Side-chain swaps in a minibinder against an anti-sigma factor antagonist

The target was an anti-sigma factor antagonist from Spirochaetales.

Target sequence: METKDMMDTIHGWYTLEISGDLDLYSAQELLKKTLEILQQRITHFHIDCSRVHYLDSSGVGTIIKTLQEAKARGIKMTFSGIQGTPRKVLSMANILPILTEATPPQVKQST

Starting binder, 65 residues: SGEILRRMERAQPRMLREFRAVLKIDEEEAHRLLDRFFFRQLEIIEKNPSDELKSALGRFLFEIF

Co-folded model of the target and the binder:
Amino acid sequence: METKDMMDTIHGWYTLEISGDLDLYSAQELLKKTLEILQQRITHFHIDCSRVHYLDSSGVGTIIKTLQEAKARGIKMTFSGIQGTPRKVLSMANILPILTEATPPQVKQST
Amino acid sequence: SGEILRRMERAQPRMLREFRAVLKIDEEEAHRLLDRFFFRQLEIIEKNPSDELKSALGRFLFEIF
């Protein structure tokens, strides 16, 4: 599992692109990353899932824990690119309805 | 459909106790237990879709995480 990030310090937006599978170990690694991001002074956290092809119960757990922490900190979360098998899993587990889906933020790449 | 919901509620309390106990000792075993339960519930829901079953699974997941 690899991640690619972009931060807009002027607008307080953080975008994280995830690629690969979310299983036990990669889900733990992702959770550590997302919790660290949520400790920053940001107002919006976007996760691009367009390159995520597998999601198990640990991956769902990471999403849930990240959402709970963002809510506790007053940070708005949005998601993009939820497709294929991960989308079916999230829908059947009744998690998909609580995810706010949006296009990735169109932010500059300077600084 | 009430019988199905009651069976899930009974399984959820036992699974929750086992999951929490194993989590303190062996995270990989806890993962295997949860993953097996999770995908079995998805199979049941896929064969007999029910908003009640989906909601129960969602509540269970939020409870354990």
């Amino acid at each position: 599992m690899e991640t690619k990030d972009m931060m807009d310090t002027i607008h307080g937006w953080y975008t994280l692109e995830i690629s690969g599978d979310l299983d036990l170990y990669s889900a733990q690694e992702l959770l550590k990353k997302t919790l660290e991001i949520l400790q920053q002074r940001i107002t919006h956290f976007h996760i691009d899932c367009s390159r995520v092809h597998y999601l198990d119960s640990s991956g769902v757990g990471t999403i849930i824990k990240t959402l709970q922490e963002a809510k506790a900190r007053g940070i708005k979360m949005t998601f993009s690119g939820i497709q294929g098998t991960p989308r079916k899993v999230l829908s059947m587990a009744n998690i998909l309805p609580i995810l706010t889906e949006a296009t990735p933020p169109q932010v500059k790449q300077s600084t | 459909s009430g019988e199905i919901l009651r069976r899930m509620e009974r399984a959820q309390p036992r699974m929750l106790r086992e999951f929490r106990a194993v989590l303190k000792i062996d995270e990989e075993e806890a993962h295997r237990l949860l993953d097996r339960f999770f995908f079995r519930q998805l199979e049941i829901i896929e064969k007999n879709p029910s908003d009640e079953l989906k909601s129960a699974l969602g509540r269970f997941l939020f409870e354990i995480f």

All structures and changes in binding described here were computed, not measured.

Mutant 1. Judged against the running best, at this point the starting binder, Leu34Thr conferred greatly diminished predicted binding. Leu34, in the binder's second helix, had packed against target Ser57, whereas the mutant could not be placed reliably on the target. Threonine is shorter, more polar and less suited to a helix, so it may have disturbed either the packing or the helix itself. Leu34 stayed.

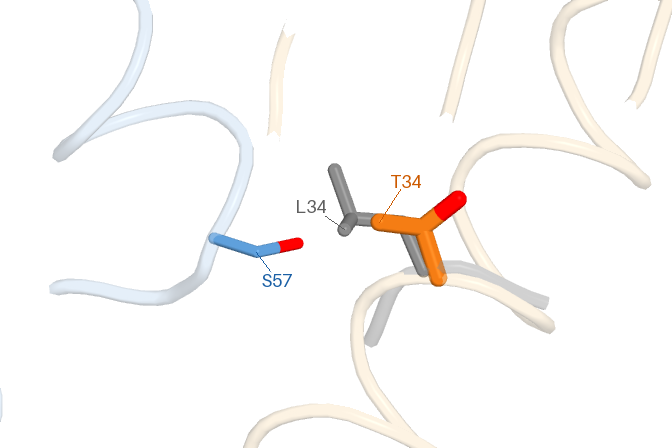
Leu34Thr beside target Ser57, overlaid on the earlier pose, with the old side chain gray, the new one orange and target residues blue. In every panel, a dashed line is a polar contact in that particular model; some don't hold up in repeat predictions, and the text doesn't count them.

Mutant 2. With Asp35Tyr and Phe38Val, the binder was expected to bind far less tightly. In the second helix, Asp35 had hydrogen-bonded to target Ser57 while lying against the like-charged Asp56, and Phe38 had covered target Ser57, Val60, Val89 and Ala93. No dependable pose remained. Tyrosine may have crowded a polar site, or valine left a greasy patch uncovered. Neither was kept.

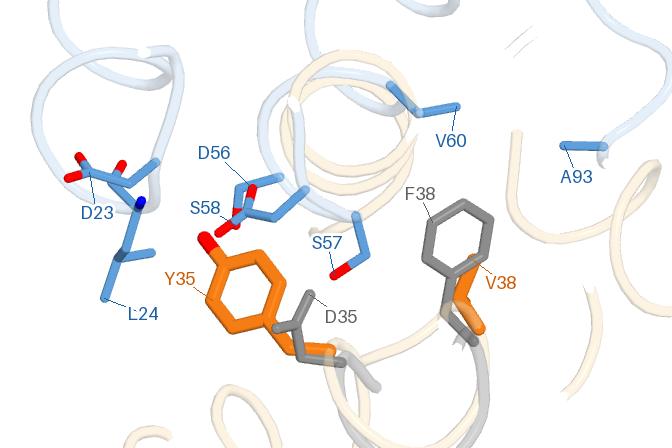
Asp35Tyr and Phe38Val, overlaid on the earlier pose, near target Asp56, Ser57, Val60 and Ala93.

Mutant 3. The predicted outcome of Glu27Tyr and Leu34Val for engagement of the target was a loss. The binder's Glu27, also in the second helix, had hydrogen-bonded to target Gln28, and Leu34 had rested on target Ser57. The new complex was too uncertain to read. Valine branches next to the backbone, as threonine does, which suggested a shared problem at position 34, although Tyr27 could also have contributed. Both swaps were dropped.

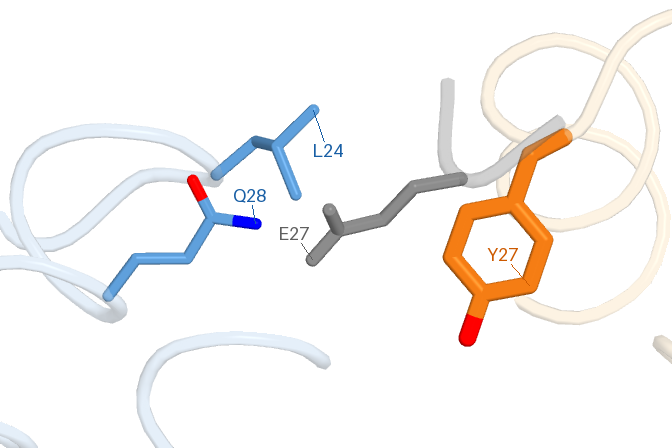
Glu27Tyr, overlaid on the earlier pose, beside target Leu24 and Gln28.

Mutant 4. For Phe38Val with Leu57Phe, the direction of predicted binding was downward. The binder's Phe38 and its third-helix Leu57 had both packed against target Ala93, and the mutant had no well-defined placement. Shrinking one side chain while enlarging the other apparently did not restore the fit. The running best was unchanged.

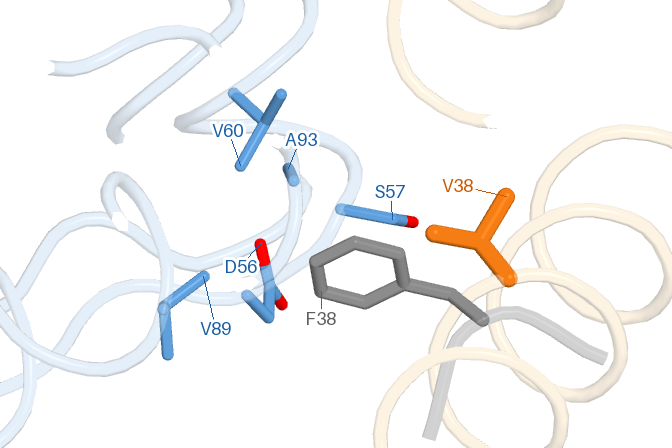
Phe38Val with target Asp56, Ser57, Val60, Val89 and Ala93.

Mutant 5. Here Leu42Gln and Phe65Leu sharply lowered predicted binding. The binder's Leu42, in the second helix, had lain against target Val89 and Met92, and its terminal Phe65 against target Gly61, Ile64 and Lys65. The model found no convincing arrangement for the mutant. Glutamine brought a polar group to a nonpolar surface, and leucine gave up a flat ring that could lie over a glycine. Either might explain the loss, and both were discarded.

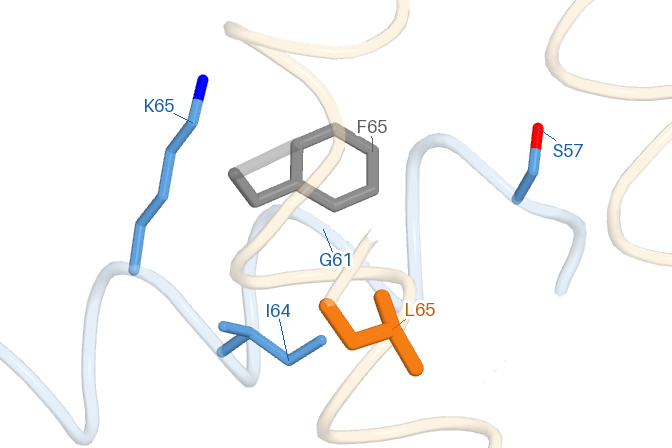
Phe65Leu, overlaid on the earlier pose, near target Gly61, Ile64 and Lys65.

Mutant 6. Weaker binding to the target was computed for Glu27Leu with Ile45Ser. Leucine could not reproduce the hydrogen bond from the binder's Glu27 to target Gln28. Ile45, in the second helix, had only grazed target Met92, though it may also have supported the binder's fold. With the new pose uncertain, the cause stayed open, and neither swap went forward.

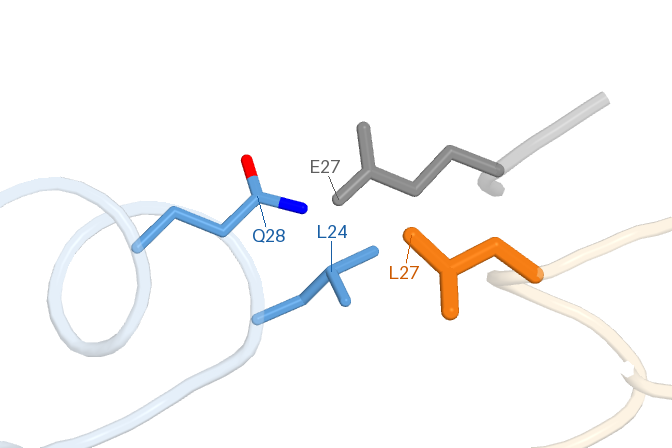
Glu27Leu beside target Leu24 and Gln28.

Mutant 7. Judged against the running best, Leu61Phe and Phe65Tyr conferred diminished predicted binding. The binder's Leu61, in the third helix, had lightly touched target Val60, Ile64 and Ala93, close to where Phe65 met target Gly61 and Ile64. No trustworthy pose emerged. An extra ring or an added hydroxyl may have been hard to accommodate on this nonpolar surface. The original residues stayed.

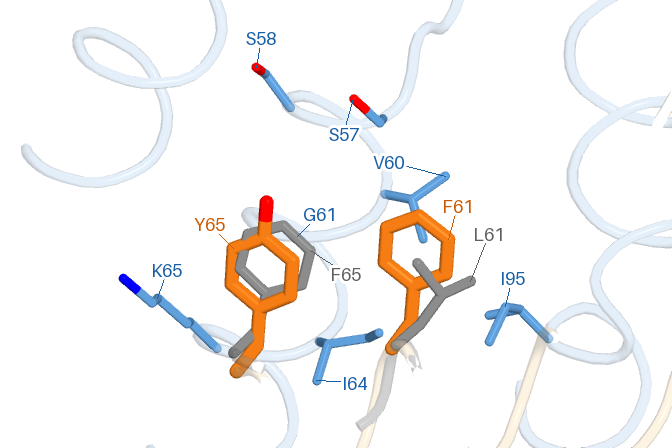
Leu61Phe and Phe65Tyr near target Val60, Gly61, Ile64, Lys65 and Ile95.

Mutant 8. With Glu28Asp and Phe65Trp, the binder was expected to bind much less tightly. The binder's Glu28, in the second helix, had hydrogen-bonded to target Tyr25, and Phe65 had lain over target Gly61. The mutant's position was unresolved. Aspartate may have been too short, or tryptophan too bulky, and both were dropped. Smaller, larger and more polar replacements for Phe65 had now all fared worse, though always beside a second swap.

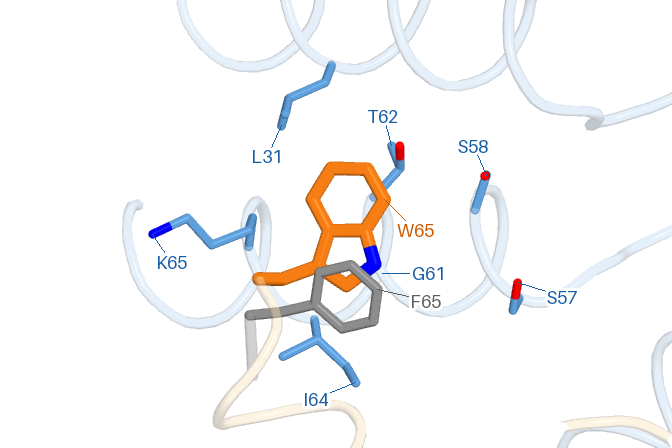
Phe65Trp near target Gly61, Thr62, Ile64 and Lys65.

Mutant 9. The predicted outcome of Glu27Asn and Phe38Leu for engagement of the target was essentially no change. The binder's Asn27 lost the hydrogen bond to target Gln28. Leu38 kept its packing on target Ser57 but gave up Val60, Val89 and Ala93, while the binder's Glu28 gained packing on target Leu24. Neither the bond at position 27 nor the ring at 38 therefore seemed indispensable. The starting binder remained the running best.

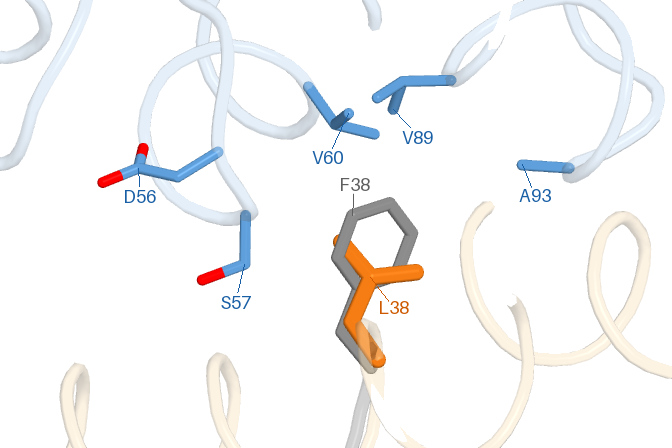
Phe38Leu with target Asp56, Ser57, Val60, Val89 and Ala93.

Mutant 10. For Asp35Asn with Phe62Leu, the direction of predicted binding was upward. The binder's Asn35 kept the hydrogen bonds to target Ser57 and added one to target Asp56, where aspartate had set acid against acid. In the third helix, Leu62 still packed on target Ile64 and Ile95 but no longer reached Ile98. Relief of charge repulsion was a plausible explanation, although the swaps were not separated. Both entered the running best.

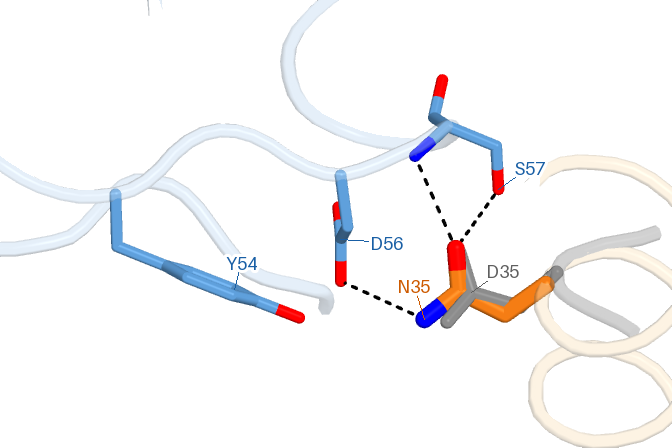
Asp35Asn beside target Tyr54, Asp56 and Ser57.

Mutant 11. Here Asn35His and Ser55Leu lowered predicted binding by a large margin. The binder's Asn35 had bonded to target Asp56 and Ser57, while Ser55, in the third helix, had just brushed target Asn94. The mutant could not be positioned with confidence. Histidine can form hydrogen bonds, but its ring may not have fitted where the small amide did, and leucine added bulk beside a polar loop residue. Neither was retained.

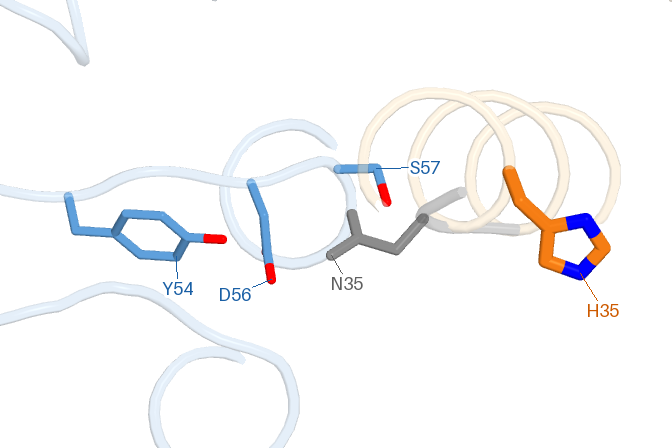
Asn35His beside target Tyr54, Asp56 and Ser57.

Mutant 12. Tighter binding to the target was computed for Gln12Asn with Phe39Gln. Position 12, in the binder's first helix, had no lasting target contact before or after. In the second helix, Phe39 had packed against target Asp56, whereas Gln39 only skimmed target Tyr54 and Asp56. The binder's Arg32 gained a hydrogen bond to target Tyr25, but its Glu27, His31 and Asn35 lost theirs to target Gln28, Ser58 and Asp56, respectively. A polar side chain may have suited the acidic loop better than a ring, but the contacts did not clearly explain the gain. Both swaps were carried forward.

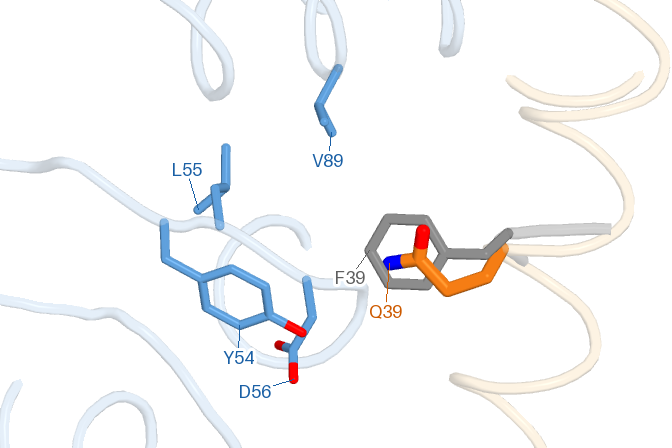
Phe39Gln near target Tyr54, Leu55, Asp56 and Val89.

Mutant 13. Judged against the running best, Leu42Ala and Leu57Ala conferred greatly diminished predicted binding. From the binder's second and third helices, these leucines had covered target Val89, Met92 and Ala93. The mutant had no reliable pose. Cutting both back to methyl groups probably left a hollow over this hydrophobic patch, so the leucines stayed.

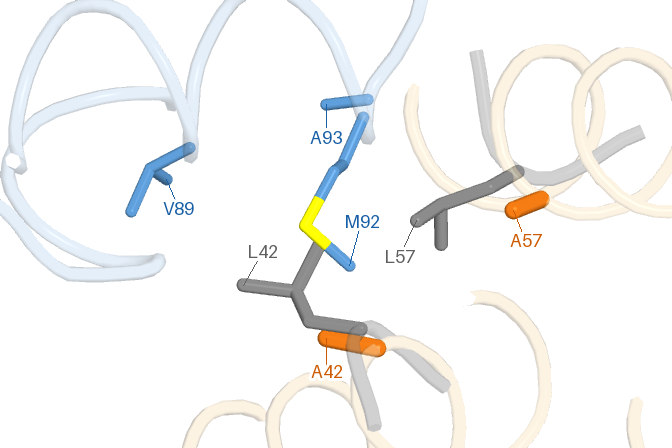
Leu42Ala and Leu57Ala with target Val89, Met92 and Ala93.

Mutant 14. With Val22Leu and Phe38Leu, the binder was expected to bind far more tightly. Position 22, in the first helix, made no persistent target contact with either side chain. Leu38 packed on target Ser57, giving up the ring's contacts with Asp56, Val89 and Ala93. The binder's Leu61 now packed on target Ile95, and its Glu27 and His31 regained their bonds to target Gln28 and Ser58. Its Arg32 lost the bond to target Tyr25, and its Asn35 lost some bonding to target Ser57. Since Phe38Leu had brought no evident gain in mutant 9, an indirect effect of Leu22 was a candidate explanation. Both swaps joined the running best.

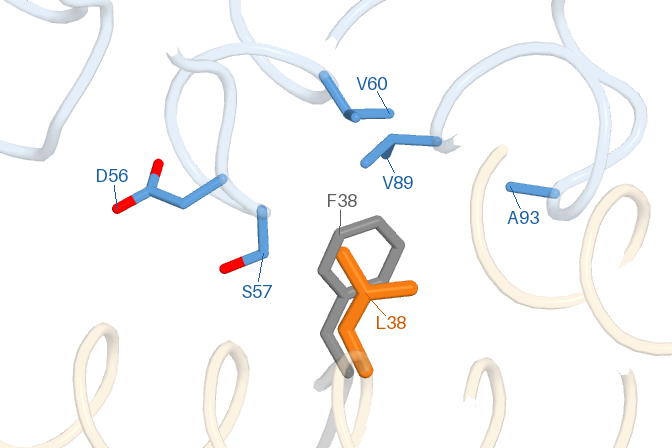
Phe38Leu with target Asp56, Ser57, Val60, Val89 and Ala93.

Mutant 15. The predicted outcome of Gly58Tyr for engagement of the target was a large loss. Gly58, in the binder's third helix, had come close enough to target Ala93 for a hydrogen bond between the two backbones. With tyrosine, no credible pose was found. Such a close approach probably left no room for a large ring. Gly58 stayed.

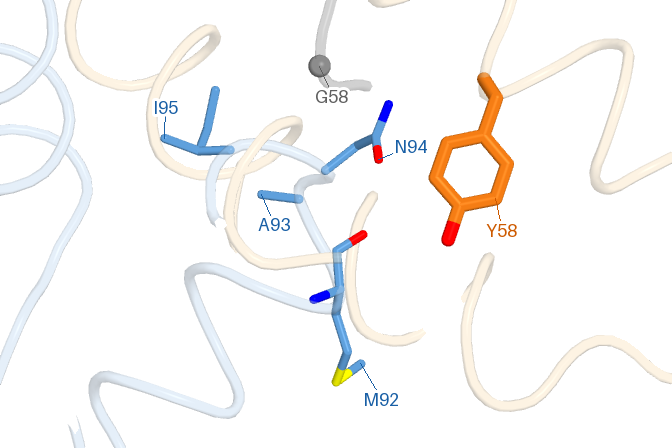
Gly58Tyr, overlaid on the earlier pose, against target Met92, Ala93, Asn94 and Ile95.

Mutant 16. For Asn35Val with Glu46Leu, the direction of predicted binding was steeply downward. The binder's Asn35 had packed on target Asp56 and hydrogen-bonded to Ser57, and Glu46, farther along the second helix, had formed a salt bridge with target Lys88. The mutant's placement was unclear. Neither hydrocarbon side chain could supply these polar interactions, so either swap might have caused the loss. Both were discarded.

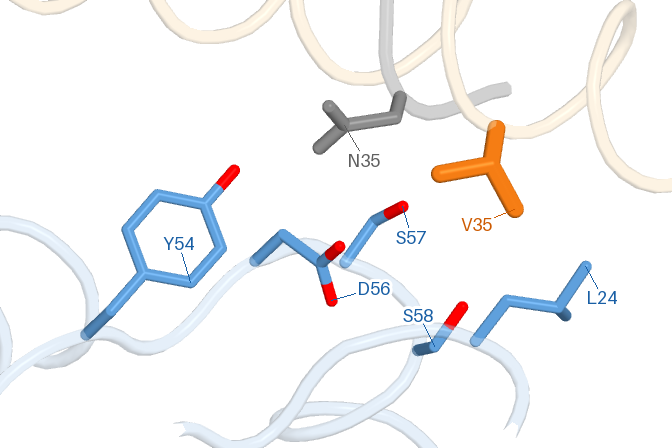
Asn35Val near target Tyr54, Asp56, Ser57 and Ser58.

Mutant 17. Here Leu38Thr greatly lowered predicted binding. The binder's Leu38 had packed on target Ser57, which Thr38 scarcely reached, and its Leu61 lost packing on target Ile95. The binder's Asn35 gained hydrogen bonds to target Asp56 and Ser57, evidently without compensating. Together with the valine mutants, this suggested that a short side chain branched near the backbone could not fill the site. The swap was dropped.

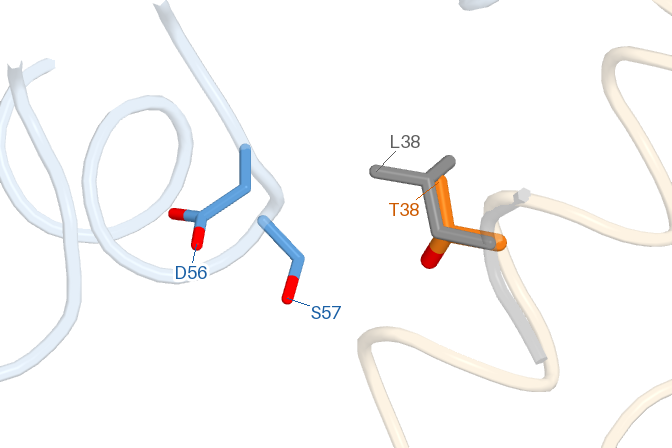
Leu38Thr beside target Asp56 and Ser57.

Mutant 18. Tighter binding to the target was computed for Leu38Phe. Where leucine had packed only on target Ser57, the restored ring also covered Asp56, Val89 and Ala93. The binder's Asn35 gained a hydrogen bond to target Ser57, while its Leu34 lost packing there and its Glu27 and His31 lost their bonds to target Gln28 and Ser58. Broader coverage apparently outweighed these losses, and the swap was kept. This design differed from mutant 12 only by Val22Leu, so the net predicted gain since then belonged to Leu22. The contacts did not show why, though it may have steadied the binder's fold.

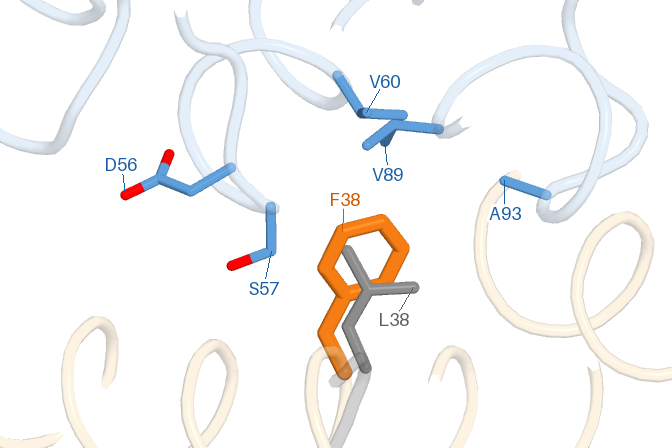
Leu38Phe with target Asp56, Ser57, Val60, Val89 and Ala93.

Mutant 18 was the best design overall. It carried Gln12Asn, Val22Leu, Asp35Asn, Phe39Gln and Phe62Leu, had a confidently modelled interface, and was predicted to bind far better than the starting binder.

Final binder: SGEILRRMERANPRMLREFRALLKIDEEEAHRLLNRFFQRQLEIIEKNPSDELKSALGRFLLEIF

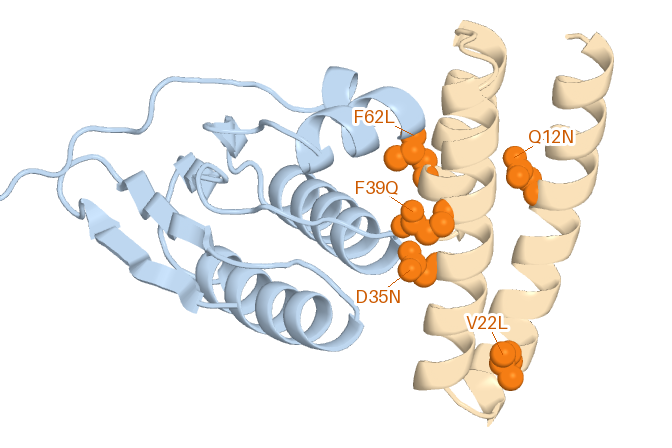
The whole final complex, with the target pale blue, the binder pale orange and the side chains that differ from the start as orange spheres.

The predictions favored a binder that covered the target's nonpolar surface with sizeable hydrophobic side chains. Binder position 38 did best with phenylalanine, reaching from target Asp56 and Ser57 to Val89 and Ala93, and tolerated leucine. The binder's Leu42, Ile45, Lys54, Leu57 and Leu61 surrounded the target patch of Val89, Met92 and Ala93, while its Gly58 let the backbones meet. Its Leu62 and Phe65 covered the target's Gly61, Ile64, Lys65 and Ile95.

At polar sites, the favored designs placed a small neutral amide, Asn35, against target Asp56 and Ser57, with Gln39 nearby, and paired the binder's Glu46 with target Lys88. The binder's Glu28 bonded to target Tyr25 and, with His31, packed on target Leu24. The hydrogen bonds from binder positions 27 and 31 appeared dispensable. Leucine was preferred at binder positions 22 and 34, even though neither packed on the target in the final model.

The clearest things to avoid, each predicted from a single swap, were threonine at binder position 34 or 38 and a bulky ring at 58. Paired swaps argued more tentatively against an acid, a ring or valine at 35, valine at 34 or 38, alanine at 42 and 57, and replacing Phe65 or Glu46.